# Fitting a nanobody to a bacterial pyrophosphohydrolase

One arginine stands out on this target, a positive charge sharing a short stretch of helix with two glutamates. It belongs to guanosine-3',5'-bis(diphosphate) 3'-pyrophosphohydrolase from Undibacterium, and our binder is a 116-residue nanobody. Every structure and outcome here is computed, and none comes from an experiment.

Target sequence: MSTLEKALATASQAHAGRIGEDGEAEVLHPIRVMLRLSDDEERQTALLHDTIEDGGMTAIELRAAGFSERIIEAVETLTGRPNETYDDYIRRVLLVPLAARVKRADVEEHASVVAQMPVNAEQQERMGNYERARIALSQA

Starting nanobody: QVQLVESGGGLVRTGGSLRLSCAASGSTFSISRVKWYRQAPGLQREWIATIYRSGKTDYASSVEGRFTGSRENEETVYLYLNNLEPEDTAVYYCEVLLFHGELSYWGQGTQVTVSS

Each round mutates the incumbent, the best design so far. Residues belong to the nanobody unless labelled as the target's, and CDR1, CDR2 and CDR3 are its binding loops.

## Round 1: threonine in place of Ser32, proline in place of Leu103

Ser32 in CDR1 hydrogen-bonds to target Glu53, while Leu103 in CDR3 rests against the target's helical Glu122, Glu125 and Arg126. What happens to binding?

Prediction: It likely goes down.

No reliable pose emerges. Proline may distort CDR3, though threonine could share the blame.

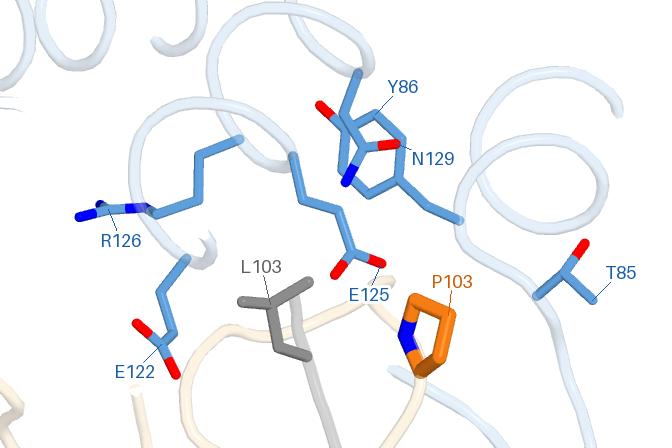
Proline in place of Leu103, overlaid on the earlier pose near target Glu122, Glu125 and Arg126 (old side chain gray, new orange, target blue). Dashes in these pictures mark polar contacts in a single prediction; only those that persist from model to model count as bonds in the text.

## Round 2: serine in place of Arg33, arginine in place of Tyr52

Arg33 in CDR1 forms a salt bridge with target Glu53, and Tyr52 in CDR2 lies against target Gly56. Is affinity expected to increase?

Prediction: Yes, an increase is expected, and both mutations carry forward.

Ser33 only grazes target Glu53, but Arg52 hydrogen-bonds to the backbone of target Ile52 and Met57. Framework residues Tyr37 and Trp47 gain contacts too. Arginine may suit this acidic loop better from position 52.

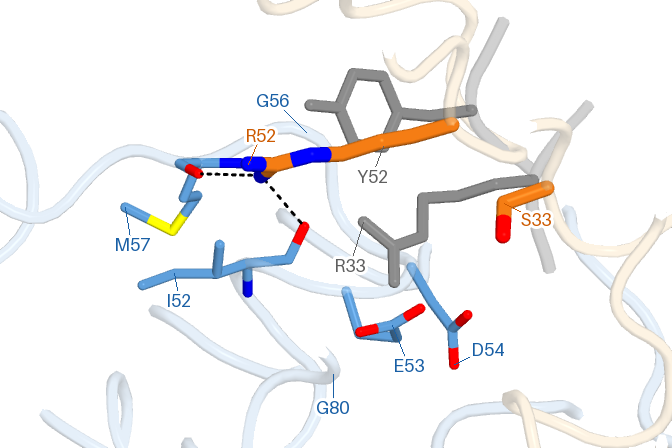
Arginine in place of Tyr52 and serine in place of Arg33, near target Ile52, Glu53 and Met57.

## Round 3: arginine in place of Ile31, isoleucine in place of Leu98

Ile31 in CDR1 has no steady partner, and Leu98 in CDR3 just brushes target Glu122. Is this pair favourable or unfavourable?

Prediction: Favourable, making this the incumbent.

Arg31 skims target Ile19, Gly20 and Glu21, and Ile98 stays peripheral. Arg53 gains a salt bridge to target Asp54, so the benefit may be indirect.

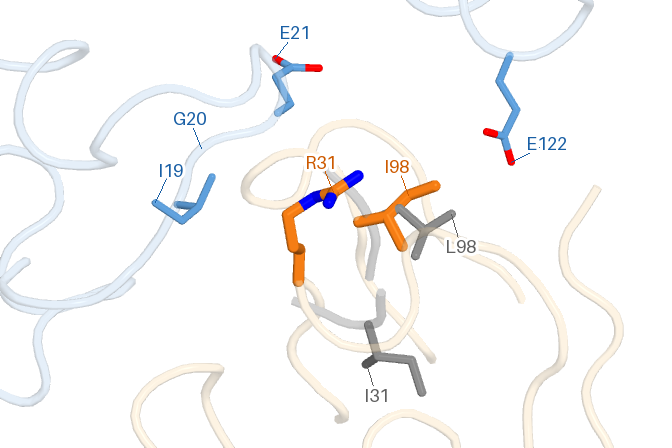
Arginine in place of Ile31 and isoleucine in place of Leu98, near target Glu21 and Glu122, with the old binder overlaid on the new pose.

## Round 4: isoleucine in place of Arg31, lysine in place of Phe99

Arg31 makes only those glancing contacts, while Phe99 in CDR3 leans on target Glu122 and Arg126. Does binding improve on the incumbent's?

Prediction: Yes, modelled binding improves, and both mutations stay.

The restored Ile31 has no steady contact. Lys99 meets target His110, while Ser27 and Thr28 gain hydrogen bonds to target Glu122. Removing the ring may let CDR1 reach that glutamate.

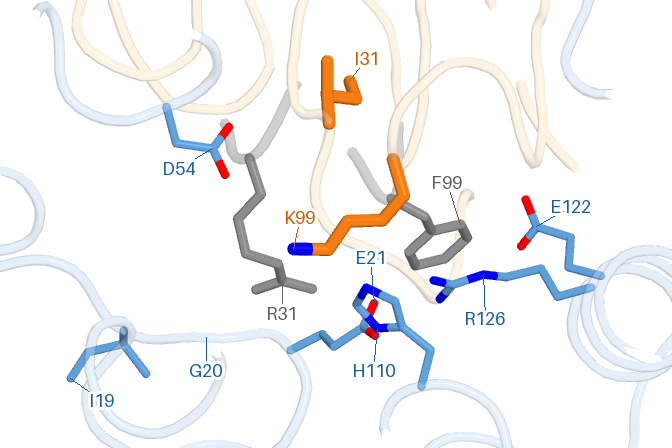
Lysine in place of Phe99 and isoleucine in place of Arg31, near target Glu21, His110 and Glu122.

## Round 5: glycine in place of Ser33, serine in place of Ile98

Ser33 hardly reaches target Glu53, and Ile98 only grazes target Arg126. How does binding respond?

Prediction: It likely drops sharply.

Neither replacement holds a contact, and Ser27 loses its bond to target Glu122. The old residues may support loop shape.

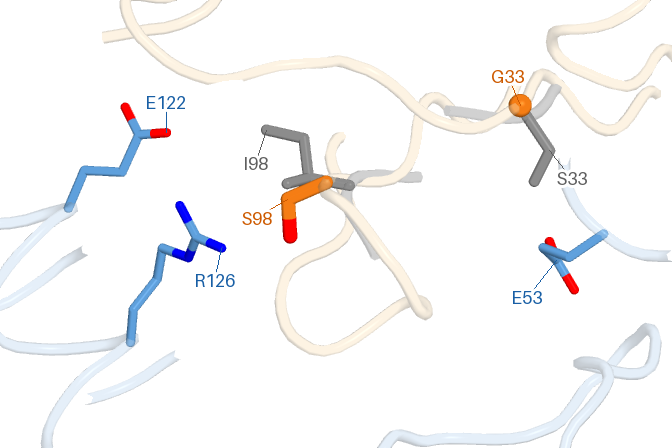
Serine in place of Ile98 and glycine in place of Ser33, near target Glu53, Glu122 and Arg126.

## Round 6: lysine in place of Arg53, asparagine in place of Leu103

Arg53 in CDR2 pairs with target Glu26, touches target Asp54 and hydrogen-bonds to target Ile19's backbone. Leu103 covers the target helix. Should affinity rise?

Prediction: No; a large decrease is expected.

Lys53 keeps only the salt bridge. Asn103 bonds to target Asn129 but leaves target Glu122 and Arg126. Arginine's branched head and leucine's nonpolar surface may both be missed.

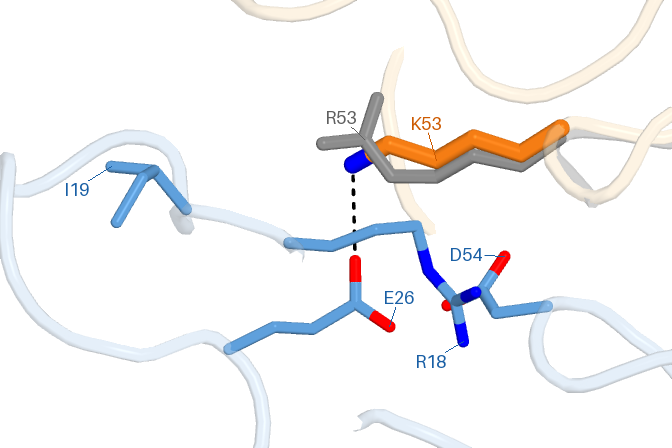
Lysine in place of Arg53, near target Ile19, Glu26 and Asp54.

## Round 7: glutamate in place of Thr28, tryptophan in place of Arg53

Thr28 in CDR1 hydrogen-bonds to target Glu122, and Arg53 bridges to target Glu26. Favourable or unfavourable?

Prediction: Strongly unfavourable.

The complex cannot be placed with confidence. Plausibly, Glu28 repels target Glu122, while bulky tryptophan cannot replace the salt bridge.

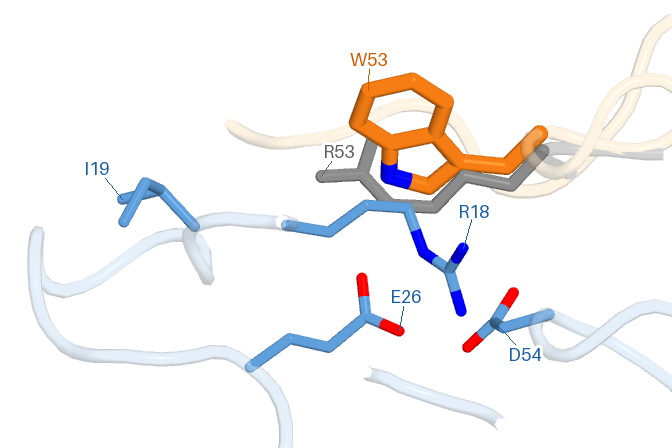
Tryptophan in place of Arg53, overlaid on the earlier pose near target Arg18 and Glu26.

## Round 8: leucine in place of Glu102, arginine in place of Leu103

Glu102 in CDR3 forms a salt bridge with target Arg126 and hydrogen-bonds to target Tyr130, while Leu103 lies along the same helix. Does this version bind better?

Prediction: No, computed binding declines steeply.

The pose shifts. Leu102 finds packing, including target Val107, but forfeits the salt bridge, and Arg103 approaches target Arg132. Both changes probably worsen the charge match.

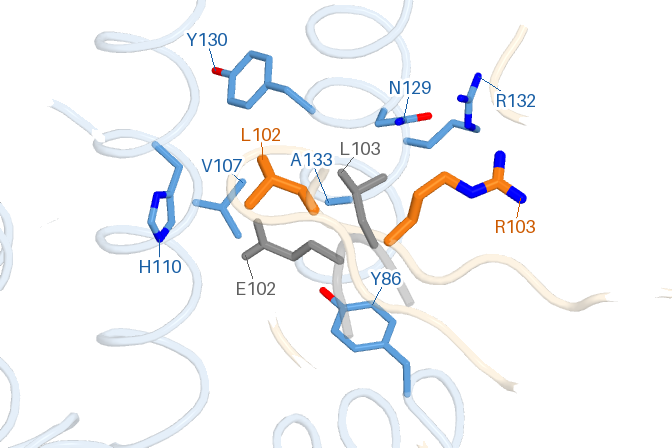
Leucine in place of Glu102 and arginine in place of Leu103, near target Val107, Tyr130 and Arg132.

## Round 9: aspartate in place of Ser54, alanine in place of Tyr105

Ser54 in CDR2 hydrogen-bonds to target Gly56's backbone, and Tyr105 in CDR3 to target Glu122. What happens to binding?

Prediction: It likely falls a long way.

No trustworthy pose results. Aspartate may be repelled by the acidic target loop, and alanine lacks tyrosine's hydroxyl.

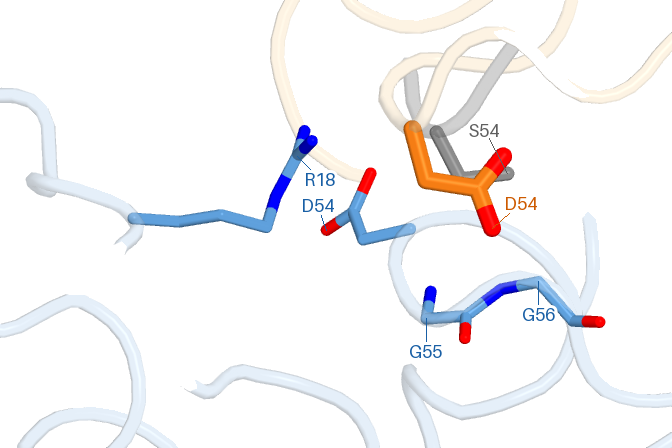
Aspartate in place of Ser54, near target Asp54, Gly55 and Gly56.

## Round 10: tyrosine in place of Ser27, proline in place of Gly101

Ser27 in CDR1 bonds to target Glu122, and Gly101 in CDR3 brushes target Tyr86. Is higher affinity expected?

Prediction: No; a large loss is expected.

The pose is too uncertain to read. Tyrosine may crowd the helix, or proline may forbid a turn that glycine allows.

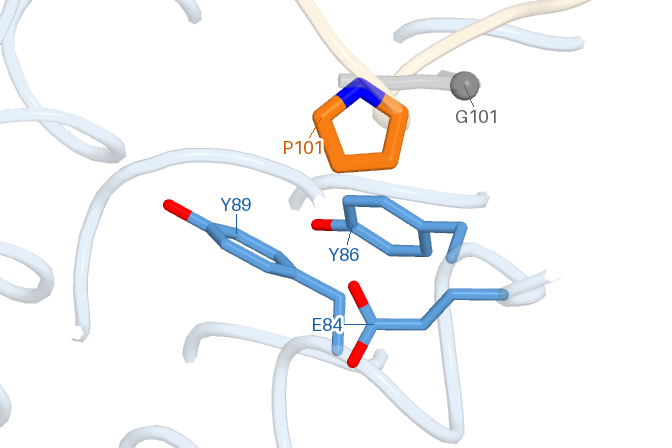
Proline in place of Gly101, near target Glu84, Tyr86 and Tyr89.

## Round 11: alanine in place of Ser54, aspartate in place of Glu102

Ser54 contacts target Gly55 and Gly56, while Glu102 engages target Tyr86, Arg126, Asn129 and Tyr130. Is trimming both favourable or unfavourable?

Prediction: Favourable, giving a new incumbent.

Ala54 gives up a hydrogen bond, and Asp102 keeps all of glutamate's interactions. The contacts don't explain the gain, though a shorter acid may have less flexibility to lose.

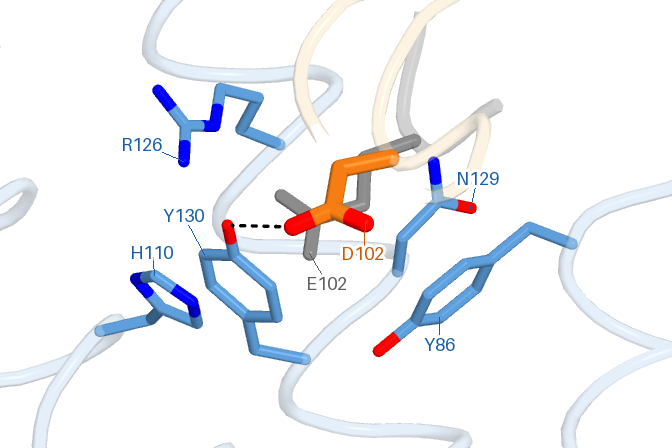
Aspartate in place of Glu102, near target Tyr86, Arg126 and Tyr130.

## Round 12: arginine in place of Thr28, threonine in place of Lys99

Thr28 holds target Glu122 through side chain and backbone, and Lys99 rests on target His110. Does binding improve?

Prediction: No, modelled binding declines.

Arg28 reaches target Pro118's backbone, and Thr99 bonds to target Glu21. These apparently fail to offset the losses, including Thr28's side-chain bond.

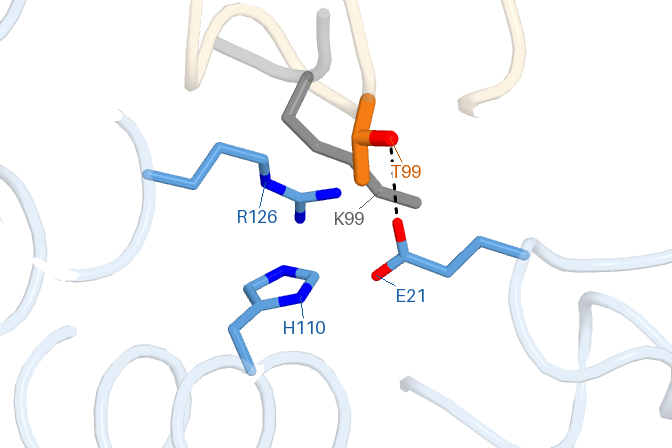
Threonine in place of Lys99, near target Glu21, His110 and Arg126.

## Round 13: phenylalanine in place of Lys99, tyrosine in place of Leu103

Lys99 touches target His110, and Leu103 spans target Glu122, Glu125 and Arg126. Where does binding go?

Prediction: Likely far down.

Both rings retain those partners, yet Ser27 and Thr28 lose their bonds to target Glu122. This mirrors round 4, suggesting that bulk here displaces CDR1.

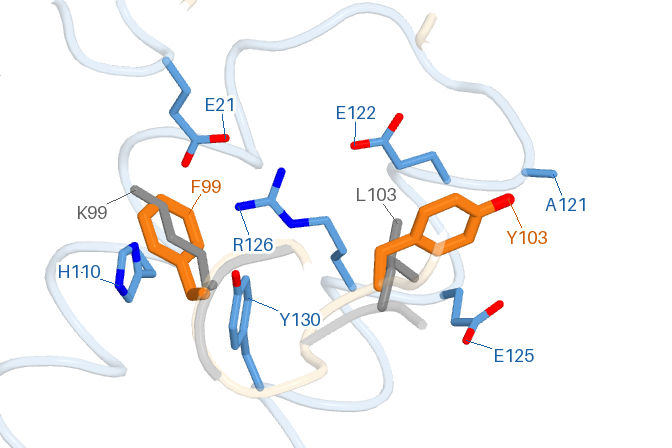
Tyrosine in place of Leu103 and phenylalanine in place of Lys99, near target His110, Glu122 and Arg126.

## Round 14: leucine in place of Arg52, alanine in place of Gly101

Arg52 now forms a salt bridge with target Glu53, while Gly101 skims target Tyr86. Should affinity increase?

Prediction: No; a steep decrease is expected.

Leu52 touches target Glu53 without pairing its charge, and Ala101 has no steady contact. The missing salt bridge is a likely contributor.

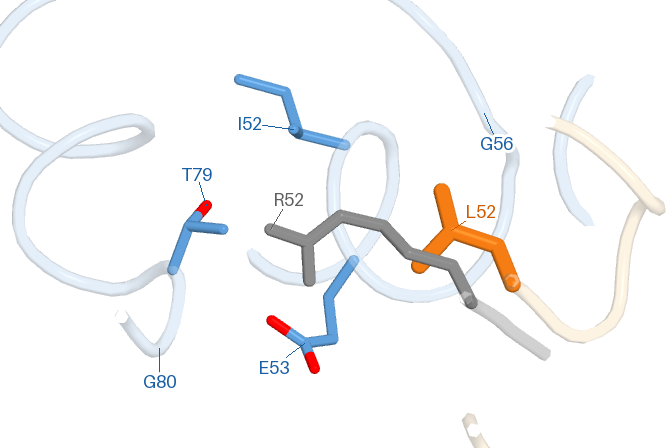
Leucine in place of Arg52, near target Ile52, Glu53 and Gly56.

## Round 15: glycine in place of Ser27 and of Asp102

Ser27 bonds to target Glu122, and Asp102 to target Arg126, Asn129 and Tyr130. Is the change favourable or unfavourable?

Prediction: Unfavourable.

Both new glycines make only faint contact. Gly101 picks up a backbone bond to target Asn129, probably too little to replace the lost side chains.

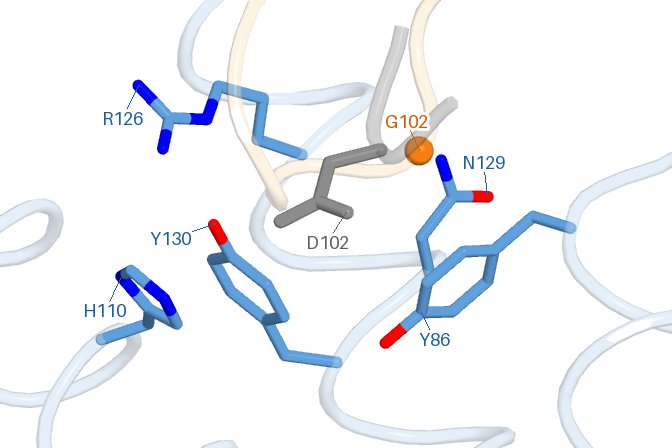
Glycine in place of Asp102, near target Arg126, Asn129 and Tyr130.

## Round 16: asparagine in place of Thr28, leucine in place of Arg52

Thr28 engages target Glu122, and Arg52 pairs with target Glu53. Does this version beat the incumbent?

Prediction: No, computed binding is much weaker.

Asn28 disengages, Leu52 scarcely reaches the target, and Ser27 and Phe29 lose contacts. Two separate patches appear to loosen together.

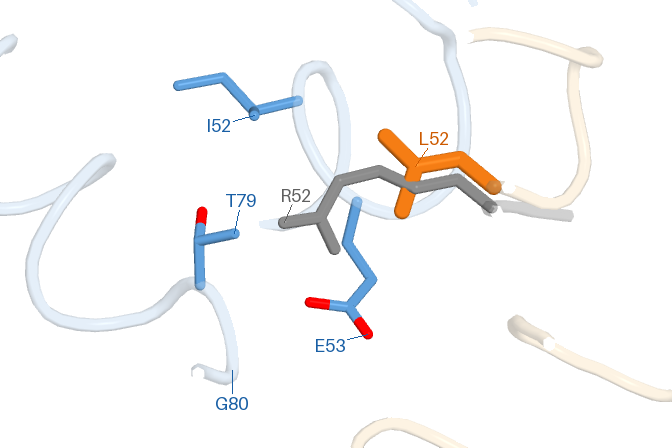
Leucine in place of Arg52, near target Ile52 and Glu53.

## Round 17: phenylalanine in place of Ile98, tyrosine in place of Leu103

Ile98 grazes target Arg126, on the helix that Leu103 covers. What happens to binding?

Prediction: It likely falls sharply.

Both rings contact target Arg126, but the pose shifts. Lys99 gains salt bridges while Thr28 releases target Glu122, again suggesting that CDR3 bulk unsettles CDR1.

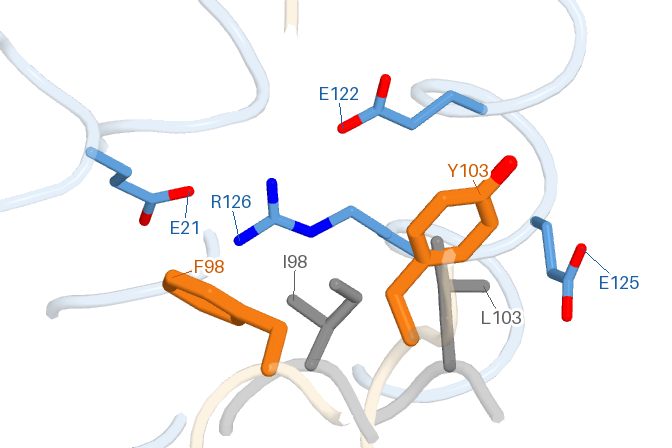
Tyrosine in place of Leu103 and phenylalanine in place of Ile98, near target Glu21, Glu122 and Arg126.

## What this target wants

The best design comes from round 11, with a confidently modelled interface and far better predicted binding than the start. Its new residues are Ser33, Arg52, Ala54, Ile98, Lys99 and Asp102.

Final nanobody: QVQLVESGGGLVRTGGSLRLSCAASGSTFSISSVKWYRQAPGLQREWIATIRRAGKTDYASSVEGRFTGSRENEETVYLYLNNLEPEDTAVYYCEVLIKHGDLSYWGQGTQVTVSS

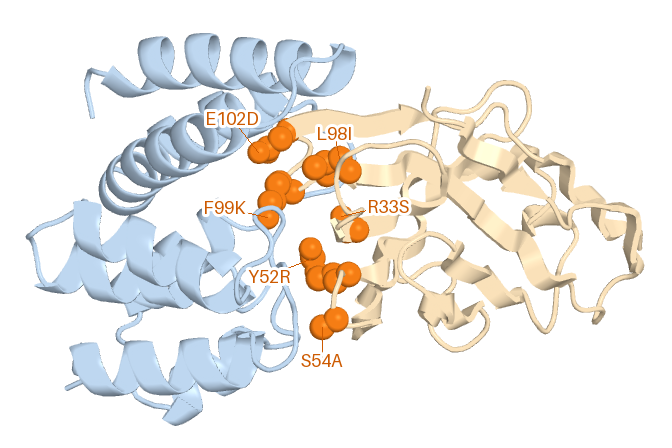
The final complex, with the target pale blue, the binder pale orange and side chains that differ from the start as orange spheres.

Along the helix, the predictions favor hydroxyl groups at binder positions 27, 28 and 105 around target Glu122, a short acid at 102 facing target Arg126, and nonpolar packing from Phe29 and Leu103. Nearby, slender Lys99 suits the space beside target His110.

Against the target's loops, they favor arginines at 52 and 53, paired with target Glu53 and Glu26. His100, Lys35, Tyr37 and Trp47 add contacts, although no round tests them.

Because mutations come in pairs, individual blame remains an inference. Still, the predictions disfavor aromatic rings at 98, 99 or 103, proline at 101 or 103, added acids at 28 or 54, and removing the charge at 52, 53 or 102.